The target is a SnoaL-like domain-containing protein from Microbispora.

Target sequence: MDVVDRYFSAYNAHDLDALMGCYCAKPVAVGPGGPAEGRSDVASYHTAIWQAFPDVHVTVLQKVVDGEATAVTAVGTGRHTGPFPLTTGDVLQNTGRYVSVRCCWFFTVQDGLIVNQQVFYDQLELYLQLGLPLSRLGP

Starting nanobody, numbered sequentially along its chain: QWQLVESGGGLVQAGGSLRLSCTASGFKFRINIMGWYRQTAGNEREWVAFITIGGKTVYADSVKGRFTISRDNAKNTVYLQMNSLKPEDTAVYYCAAKRHGRFALSWGQGTPVTVSS

Here is the predicted structure of the unmutated complex.
């Protein structure tokens, strides 16, 4: 079981200590909302997700390993019942909506630890599932 | 460099009130979601309240009706007015910012609040 397998096991257990044990001293995680740099930012990112979606689960579909790189395709599922600060500047509270979002992770692993990760998913797909309207600028 | 600095914590008797302040510097305050979290010993940080860039407020169920979050964009300051305090509100309170263009929340150093019975 490599560090990426441990990462998703910890992610799905919502176990912050186990999750942070997967990272090097100065990790970088990047997603649609921007970078998280360092262990404190990376920890905060994950706890915010677990708070917004207390039952969030990532089902890994495919995993490809090539040297230091690991790529993973997955589906993230959960029900939105906690606060979710959006990149639009709004905060959604407890919509009760179920989400199922296709995701891809790309990890760089050195000395058995994650030093860099990128996550890709369609924010529009996520926001539409949460019930956010696609409206033009207004007011 | 940016900073978030909390103040206003202290010791208060149950039923009392405190007002926490958090002053931000080094980033454009008015375009960030601001909030408050708290942490008790041996537990993870718990969300308390957010205030959006448009001033909309959202609260954890445990504090609704007792706590009020507000912001003053001219002073780069977010406030948490805590009324009808209970011993279970005892925690270190952290100011948080969801900064524009950043993946994670940014944190202050925390201000301890103790509510005695």
């Amino acid at each position: 079981m490599d560090v990426v397998d441990r990462y998703f096991s910890a992610y799905n257990a919502h176990d912050l200590d186990a999750l942070m044990g997967c990272y090097c001293a100065k990790p970088v995680a990047v997603g649609p909302g921007g970078p998280a740099e360092g262990r404190s930012d990376v920890a905060s990112y994950h706890t915010a997700i677990w708070q917004a979606f207390p039952d969030v689960h990532v089902t890994v579909l495919q995993k490809v390993v090539d040297g230091e790189a690991t790529a993973v395709t997955a589906v993230g599922t959960g029900r939105h019942t906690g606060p979710f600060p959006l990149t639009t500047g709004d905060v959604l509270q407890n919509t009760g909506r179920y989400v199922s979002v296709r995701c891809c992770w790309f990890f760089t692993v050195q000395d058995g630890l994650i030093v860099n990760q990128q996550v890709f998913y369609d924010q529009l797909e996520l926001y539409l599932q949460l019930g956010l309207p696609l409206s033009r600028l207004g007011p | 460099q940016w900073q978030l600095v909390e103040s206003g914590g202290g010791l208060v008797q149950a039923g009392g009130s405190l007002r926490l302040s958090c002053t931000a510097s080094g980033f454009k305050f008015r375009i960030n979601i601001m909030g408050w979290y708290r942490q008790t010993a041996g537990n993870e940080r718990e969300w308390v309240a957010f205030i959006t860039i448009g001033g909309k407020t959202v609260y954890a169920d445990s504090v609704k009706g007792r706590f009020t979050i507000s912001r003053d964009n001219a002073k780069n300051t977010v406030y948490l007015q805590m009324n009808s305090l209970k011993p279970e509100d005892t925690a270190v309170y952290y100011c948080a910012a969801k900064r524009h263009g950043r993946f994670a929340l940014s944190w202050g150093q925390g201000t301890p609040v103790t509510v005695s019975s």

Every structure and binding outcome here is computed, and none is measured.

## Variant 1: F50L

We begin with the starting nanobody as our template, the best design so far, and make the substitution F50L in CDR2. F50 rests against the target's P83, P85 and V91. The variant is predicted to underperform the template by a wide margin, and it has no reliable binding pose. Aromatic rings stack well on prolines, so leucine probably covers this patch less effectively.

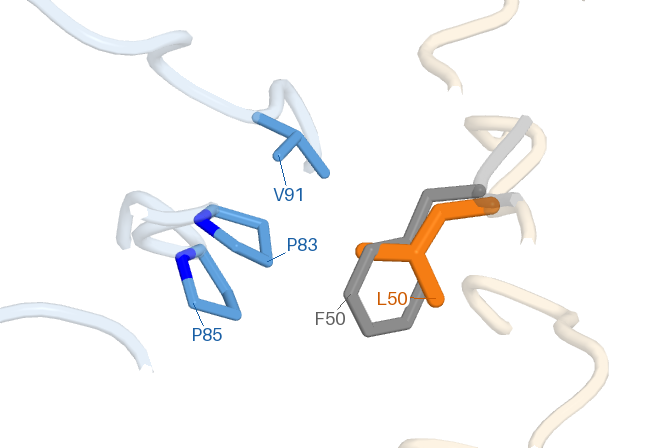
F50L beside target P83, P85 and V91, with the old side chain gray, the new one orange and target residues blue. Throughout, dashed lines are the polar contacts of just the one model drawn; only those that persist from model to model count as bonds in the text.

## Variant 2: I33F and G101T

I33F alters a CDR1 residue lying against target P85, G89 and V91, and G101T a CDR3 residue that grazes target G33, G34 and P35. Compared with the template, this binder shows a large loss of predicted affinity. Its placement is uncertain. The ring may crowd the target's loop, but either substitution could be responsible.

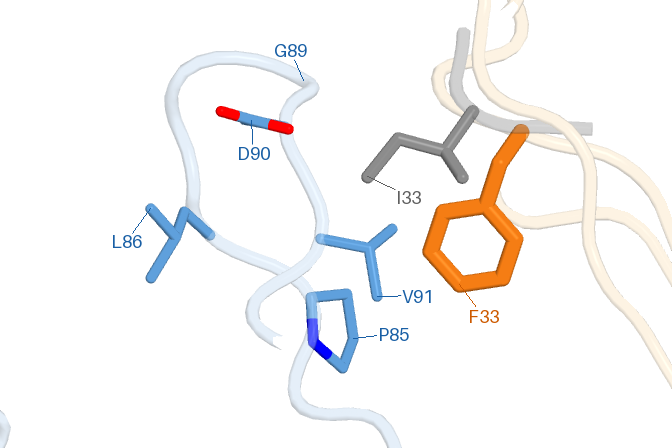
I33F with target P85, G89 and V91.

## Variant 3: K56R and A104P

Next come K56R in CDR2 and A104P in CDR3. K56 forms a salt bridge with target D90, while A104 sits against the target's helical residues D41 and Y45. Predicted affinity falls sharply relative to the template, and no dependable pose emerges. Arginine keeps the charge, so suspicion leans toward proline, which restricts the backbone, though the pair cannot settle this.

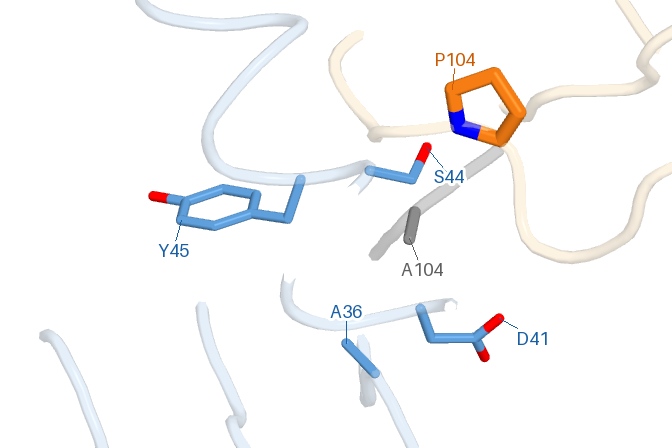
A104P laid onto the template's pose, near target D41, S44 and Y45.

## Variant 4: F50D and F103R

F50D and F103R exchange two rings for charges. F50 covers target P83, P85 and V91. F103, in CDR3, nestles among target V30, G31, G33 through A36, Y45 and V119, with a backbone hydrogen bond to P35. The modelled binder falls far short of the template and cannot be placed reliably. Burying charge on either largely nonpolar surface is probably costly.

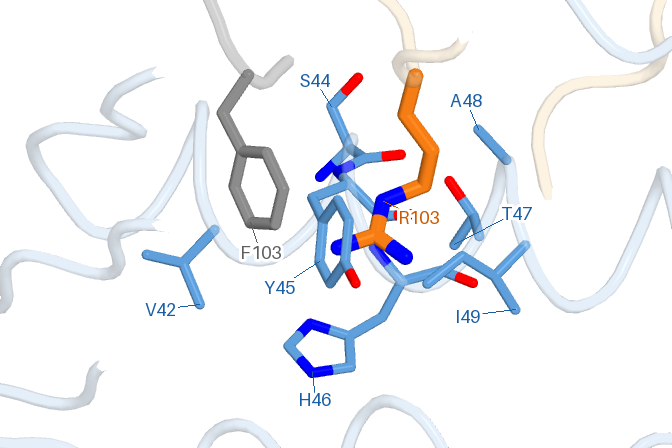
F103R laid onto the template's pose, near target Y45, A48 and I49.

## Variant 5: A104V

Now take A104V alone, which enlarges the alanine facing target D41 and Y45. Against the template, the binder shows a large loss of computed affinity. There is no trustworthy pose to inspect, but valine branches right beside the backbone, and that shape may fit poorly against the helix.

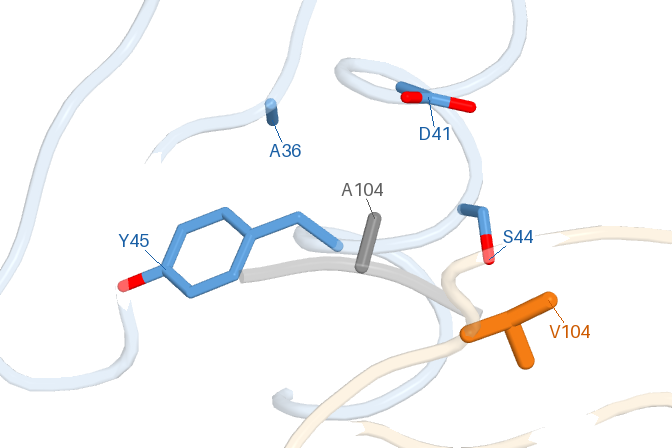
A104V laid onto the template's pose, near target A36, D41, S44 and Y45.

## Variant 6: V58Y

Back in CDR2, V58Y replaces a valine that touches target V91 and Q93. Expected affinity drops far below the template's, and the binding geometry is unresolved. A compact side chain seems to suit this spot, where tyrosine may simply lack room.

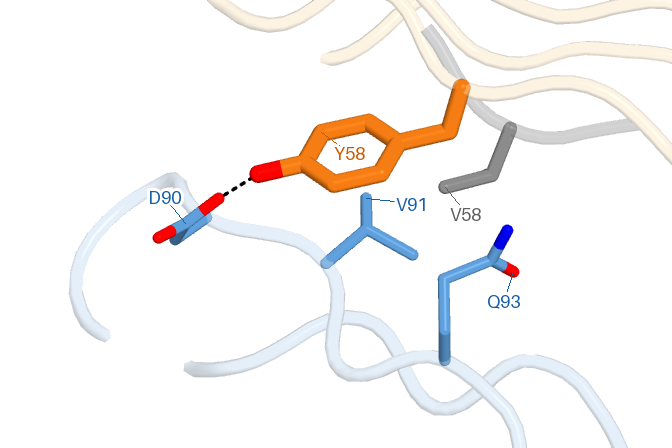
V58Y with target D90, V91 and Q93.

## Variant 7: T52Q and F103S

T52Q lengthens a CDR2 residue that contacts target D90 and V91, while F103S removes the ring lodged by target P35 and Y45. The variant is predicted to underperform the template, and it has no convincing pose. Losing the ring's broad contact is a plausible cause, although glutamine may contribute.

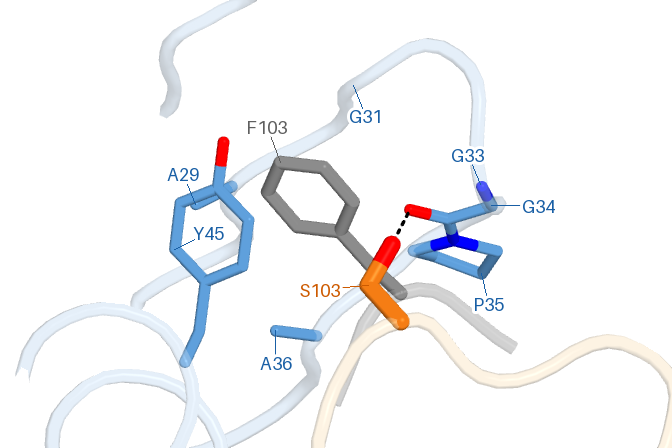
F103S with target G33, P35, A36 and Y45.

## Variant 8: G101R and R102K

G101R and R102K change neighbors in CDR3. G101 skims target G33, G34 and P35, and R102 makes a backbone hydrogen bond to target G33 and a salt bridge to E37. Compared with the template, the binder shows essentially no change in predicted affinity, so the template stays.

Both new residues only brush the target. The bonds made by R102 disappear, while binder A104 gains contact with target S44. Those bonds appear dispensable here, perhaps because the loop remains positively charged.

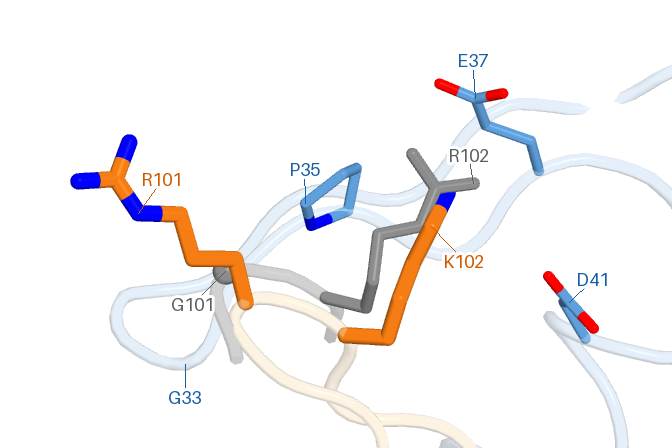
G101R and R102K with target G33, P35, E37 and D41.

## Variant 9: R102L

R102L puts a nonpolar side chain in place of the arginine bonded to target G33 and E37. With the template as reference, predicted affinity decreases, and the pose becomes uncertain. Taken with the lysine variant, this suggests that positive charge is useful near the target's acidic E37 and D41.

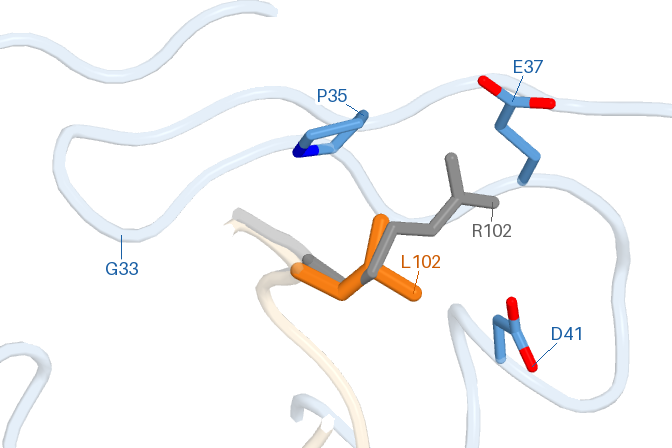
R102L with target G33, P35, E37 and D41.

## Variant 10: T52S

T52S removes a methyl group from the threonine lying against target D90 and V91. The binder is predicted to outperform the template, and we carry it forward as the new one.

Serine keeps both contacts. Nearby, binder K56 gains a hydrogen bond to the backbone of target V91, while the framework's W107 loses its packing against target S44. The smaller residue may let CDR2 settle more comfortably against the target strand.

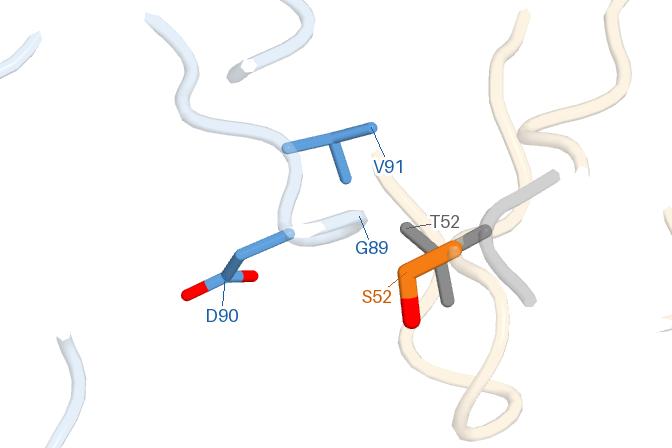
T52S with target G89, D90 and V91.

## Variant 11: S52K and G101A

S52K replaces that serine beside target D90 and V91, and G101A adds a methyl group at the fringe of target G33 through P35. Against the new template, the binder shows a steep loss of modelled affinity and has no settled pose. Lysine could in principle pair with target D90, but it may be too long here. The alanine's share is unknown.

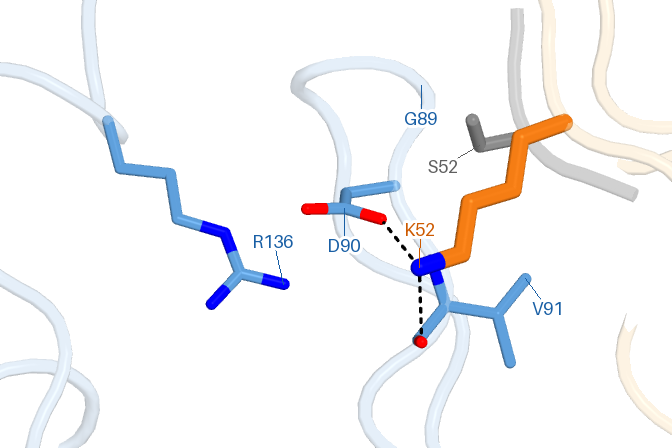
S52K with target G89, D90, V91 and R136.

## Variant 12: I53H and R102H

I53H changes a CDR2 residue that touches target G89 and bonds to it backbone to backbone. R102H changes the arginine engaging target G33, P35 and E37. Computed affinity ends up far below the template's, with no reliable pose. Histidine is mostly uncharged at neutral pH and probably replaces arginine poorly, though disturbance at target G89 could matter too.

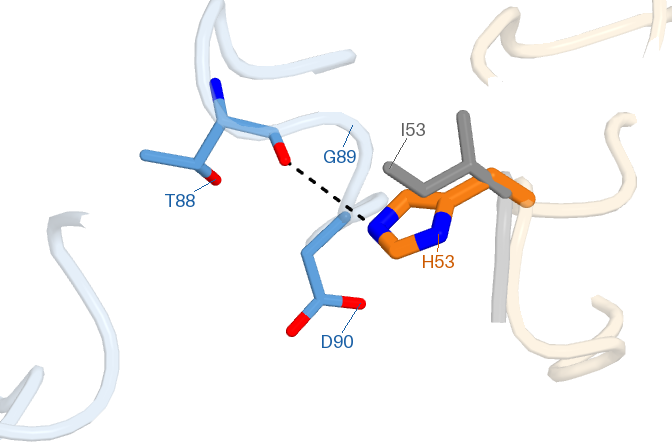
I53H with target T88, G89 and D90.

## Variant 13: K98M and L105F

K98M and L105F both lie in CDR3, where K98 leans on target P85 and L105 only just reaches target S44. In the prediction, this binder outperforms the template, so both substitutions are kept.

M98 still meets P85. F105 contacts target S44, A48 and P85, and its backbone hydrogen-bonds to S44. Binder F103 also gains target A48 and F84, and the framework's W47 gains target Q51. The pair seems to build a more continuous nonpolar surface between the target's helix and strand, though neither can be credited alone.

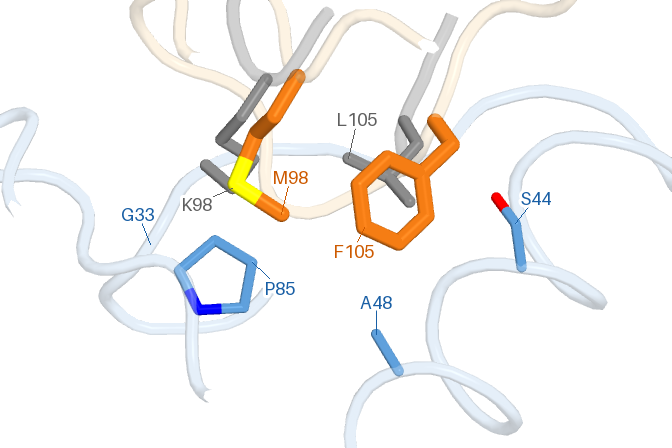
K98M and L105F with target G33, S44, A48 and P85.

## Variant 14: S52L and G101Y

S52L and G101Y add bulk where the serine touches target D90 and the glycine grazes target G33 through P35. Compared with the template, the binder shows a large loss of expected affinity, and its position is unclear. Binder position 101 has accommodated arginine, whereas every variant enlarging position 52 has lost ground. Crowding at 52 is thus the likelier cause, though none of those variants isolates it.

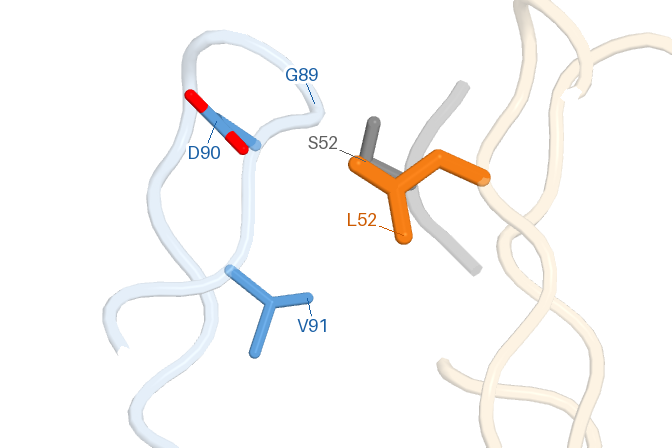
S52L with target G89, D90 and V91.

## Variant 15: K28T and H100G

K28T in CDR1 and H100G in CDR3 replace residues with no persistent target contact. Predicted affinity decreases greatly relative to the template.

T28 still makes no lasting contact, and G100 lightly brushes target G33, L86 and T87. Binder F103 loses target I49, and binder F105 loses target P85. Contacts at the substituted sites do not explain so large a drop; glycine may loosen the loop that positions those rings.

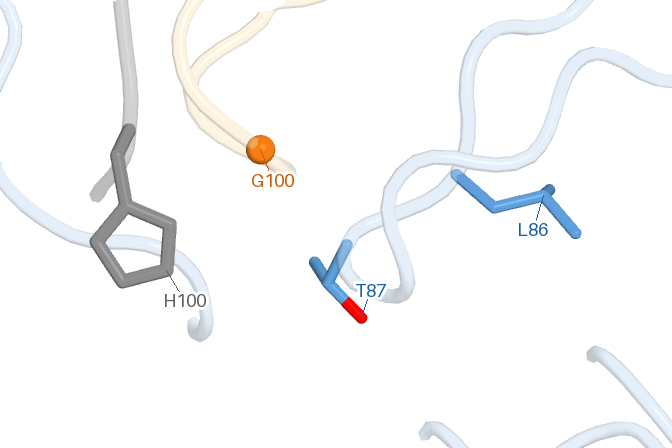
H100G near target L86 and T87, with the template laid onto the variant's pose.

## Variant 16: M98V

M98V shortens the side chain resting on target P85. The binder is predicted to underperform the template. Valine still reaches P85, but binder F105 no longer packs against that proline. The longer, flexible methionine may help support the neighboring ring.

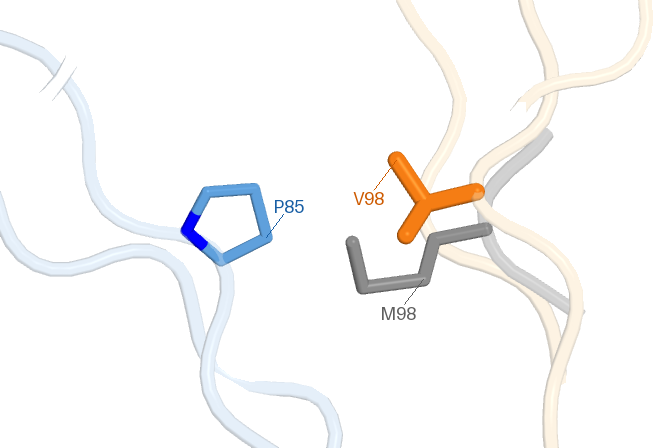
M98V with target P85.

## Variant 17: K56M and R102W

K56M removes the lysine that pairs with target D90 and bonds to the backbone of V91. R102W replaces an arginine that, in this template, only skirts target G33, P35, E37 and D41. Against the template, the binder shows a large loss of computed affinity and lacks a credible pose. Removing positive charges near acidic residues is a likely cost, and tryptophan's bulk may add to it.

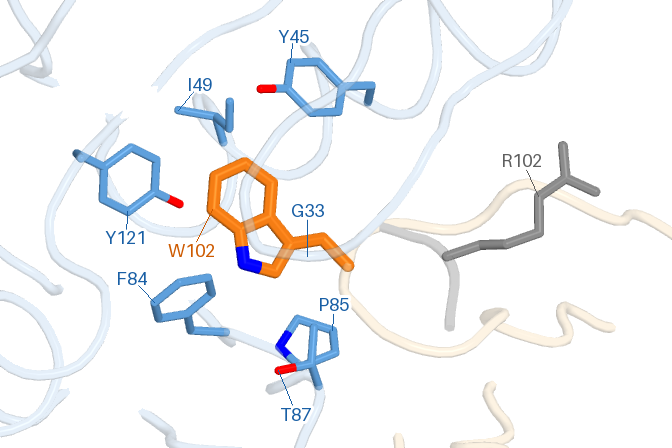
R102W laid onto the template's pose, with target G33, Y45, F84 and P85.

## Variant 18: A104H and F105W

A104H enlarges the alanine touching target D41, and F105W enlarges the ring against target S44, A48 and P85. Predicted affinity increases over the template's, and both substitutions are kept.

H104 spreads across target A36, D41, S44 and Y45. W105 retains the backbone hydrogen bond to S44 but loses the phenylalanine's packing. Binder F103 picks up target P85, while binder K56 loses its bond to target V91. Histidine's wider contact may explain the gain, although it is not tested alone. Its fit suggests that valine's problem at this position is shape more than size.

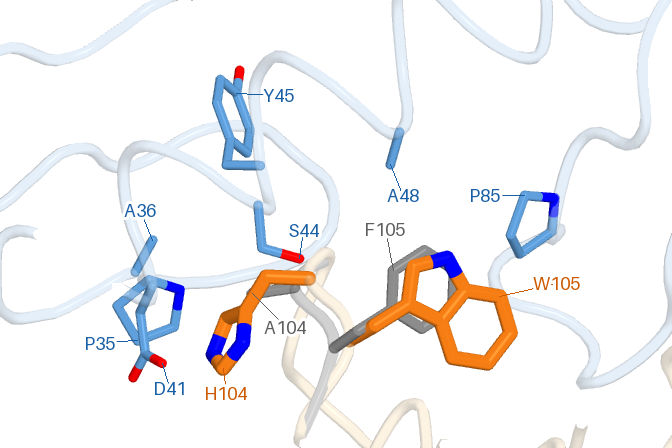
A104H and F105W with target A36, D41, S44, Y45 and P85.

## What the predictions favor

The best design overall is variant 18, which carries T52S, K98M, A104H and L105W relative to the start. It is predicted to bind far better than the starting nanobody, with a confidently modelled interface.

Final sequence: QWQLVESGGGLVQAGGSLRLSCTASGFKFRINIMGWYRQTAGNEREWVAFISIGGKTVYADSVKGRFTISRDNAKNTVYLQMNSLKPEDTAVYYCAAMRHGRFHWSWGQGTPVTVSS

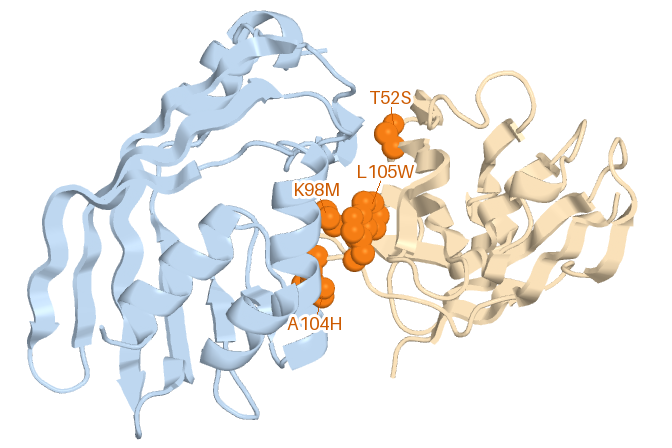
The final complex, with the target pale blue, the binder pale orange and side chains that differ from the start as orange spheres.

Along the target's stretch from P83 to Q93, the predictions favor a close, mostly nonpolar fit. On the binder, that means an aromatic ring at 50, aliphatic residues at 33 and 58, a small serine at 52, and methionine over valine at 98. Binder I53 supplies a backbone bond to target G89, and K56 a salt bridge to target D90.

Around the target's helix and G33 loop, they favor a ring-rich CDR3: F103 spanning target Y45, A48, I49 and F84, and H104 paired with W105. A positive residue at binder position 102 suits the nearby target E37, while the framework's Y37 and W47 meet target Q51.

They disfavor leucine at binder positions 50 and 102, tyrosine at 58, and valine at 104. Less directly, the paired substitutions warn against enlarging 33 or 52, replacing F103, or altering the CDR3 backbone with glycine at 100 or proline at 104.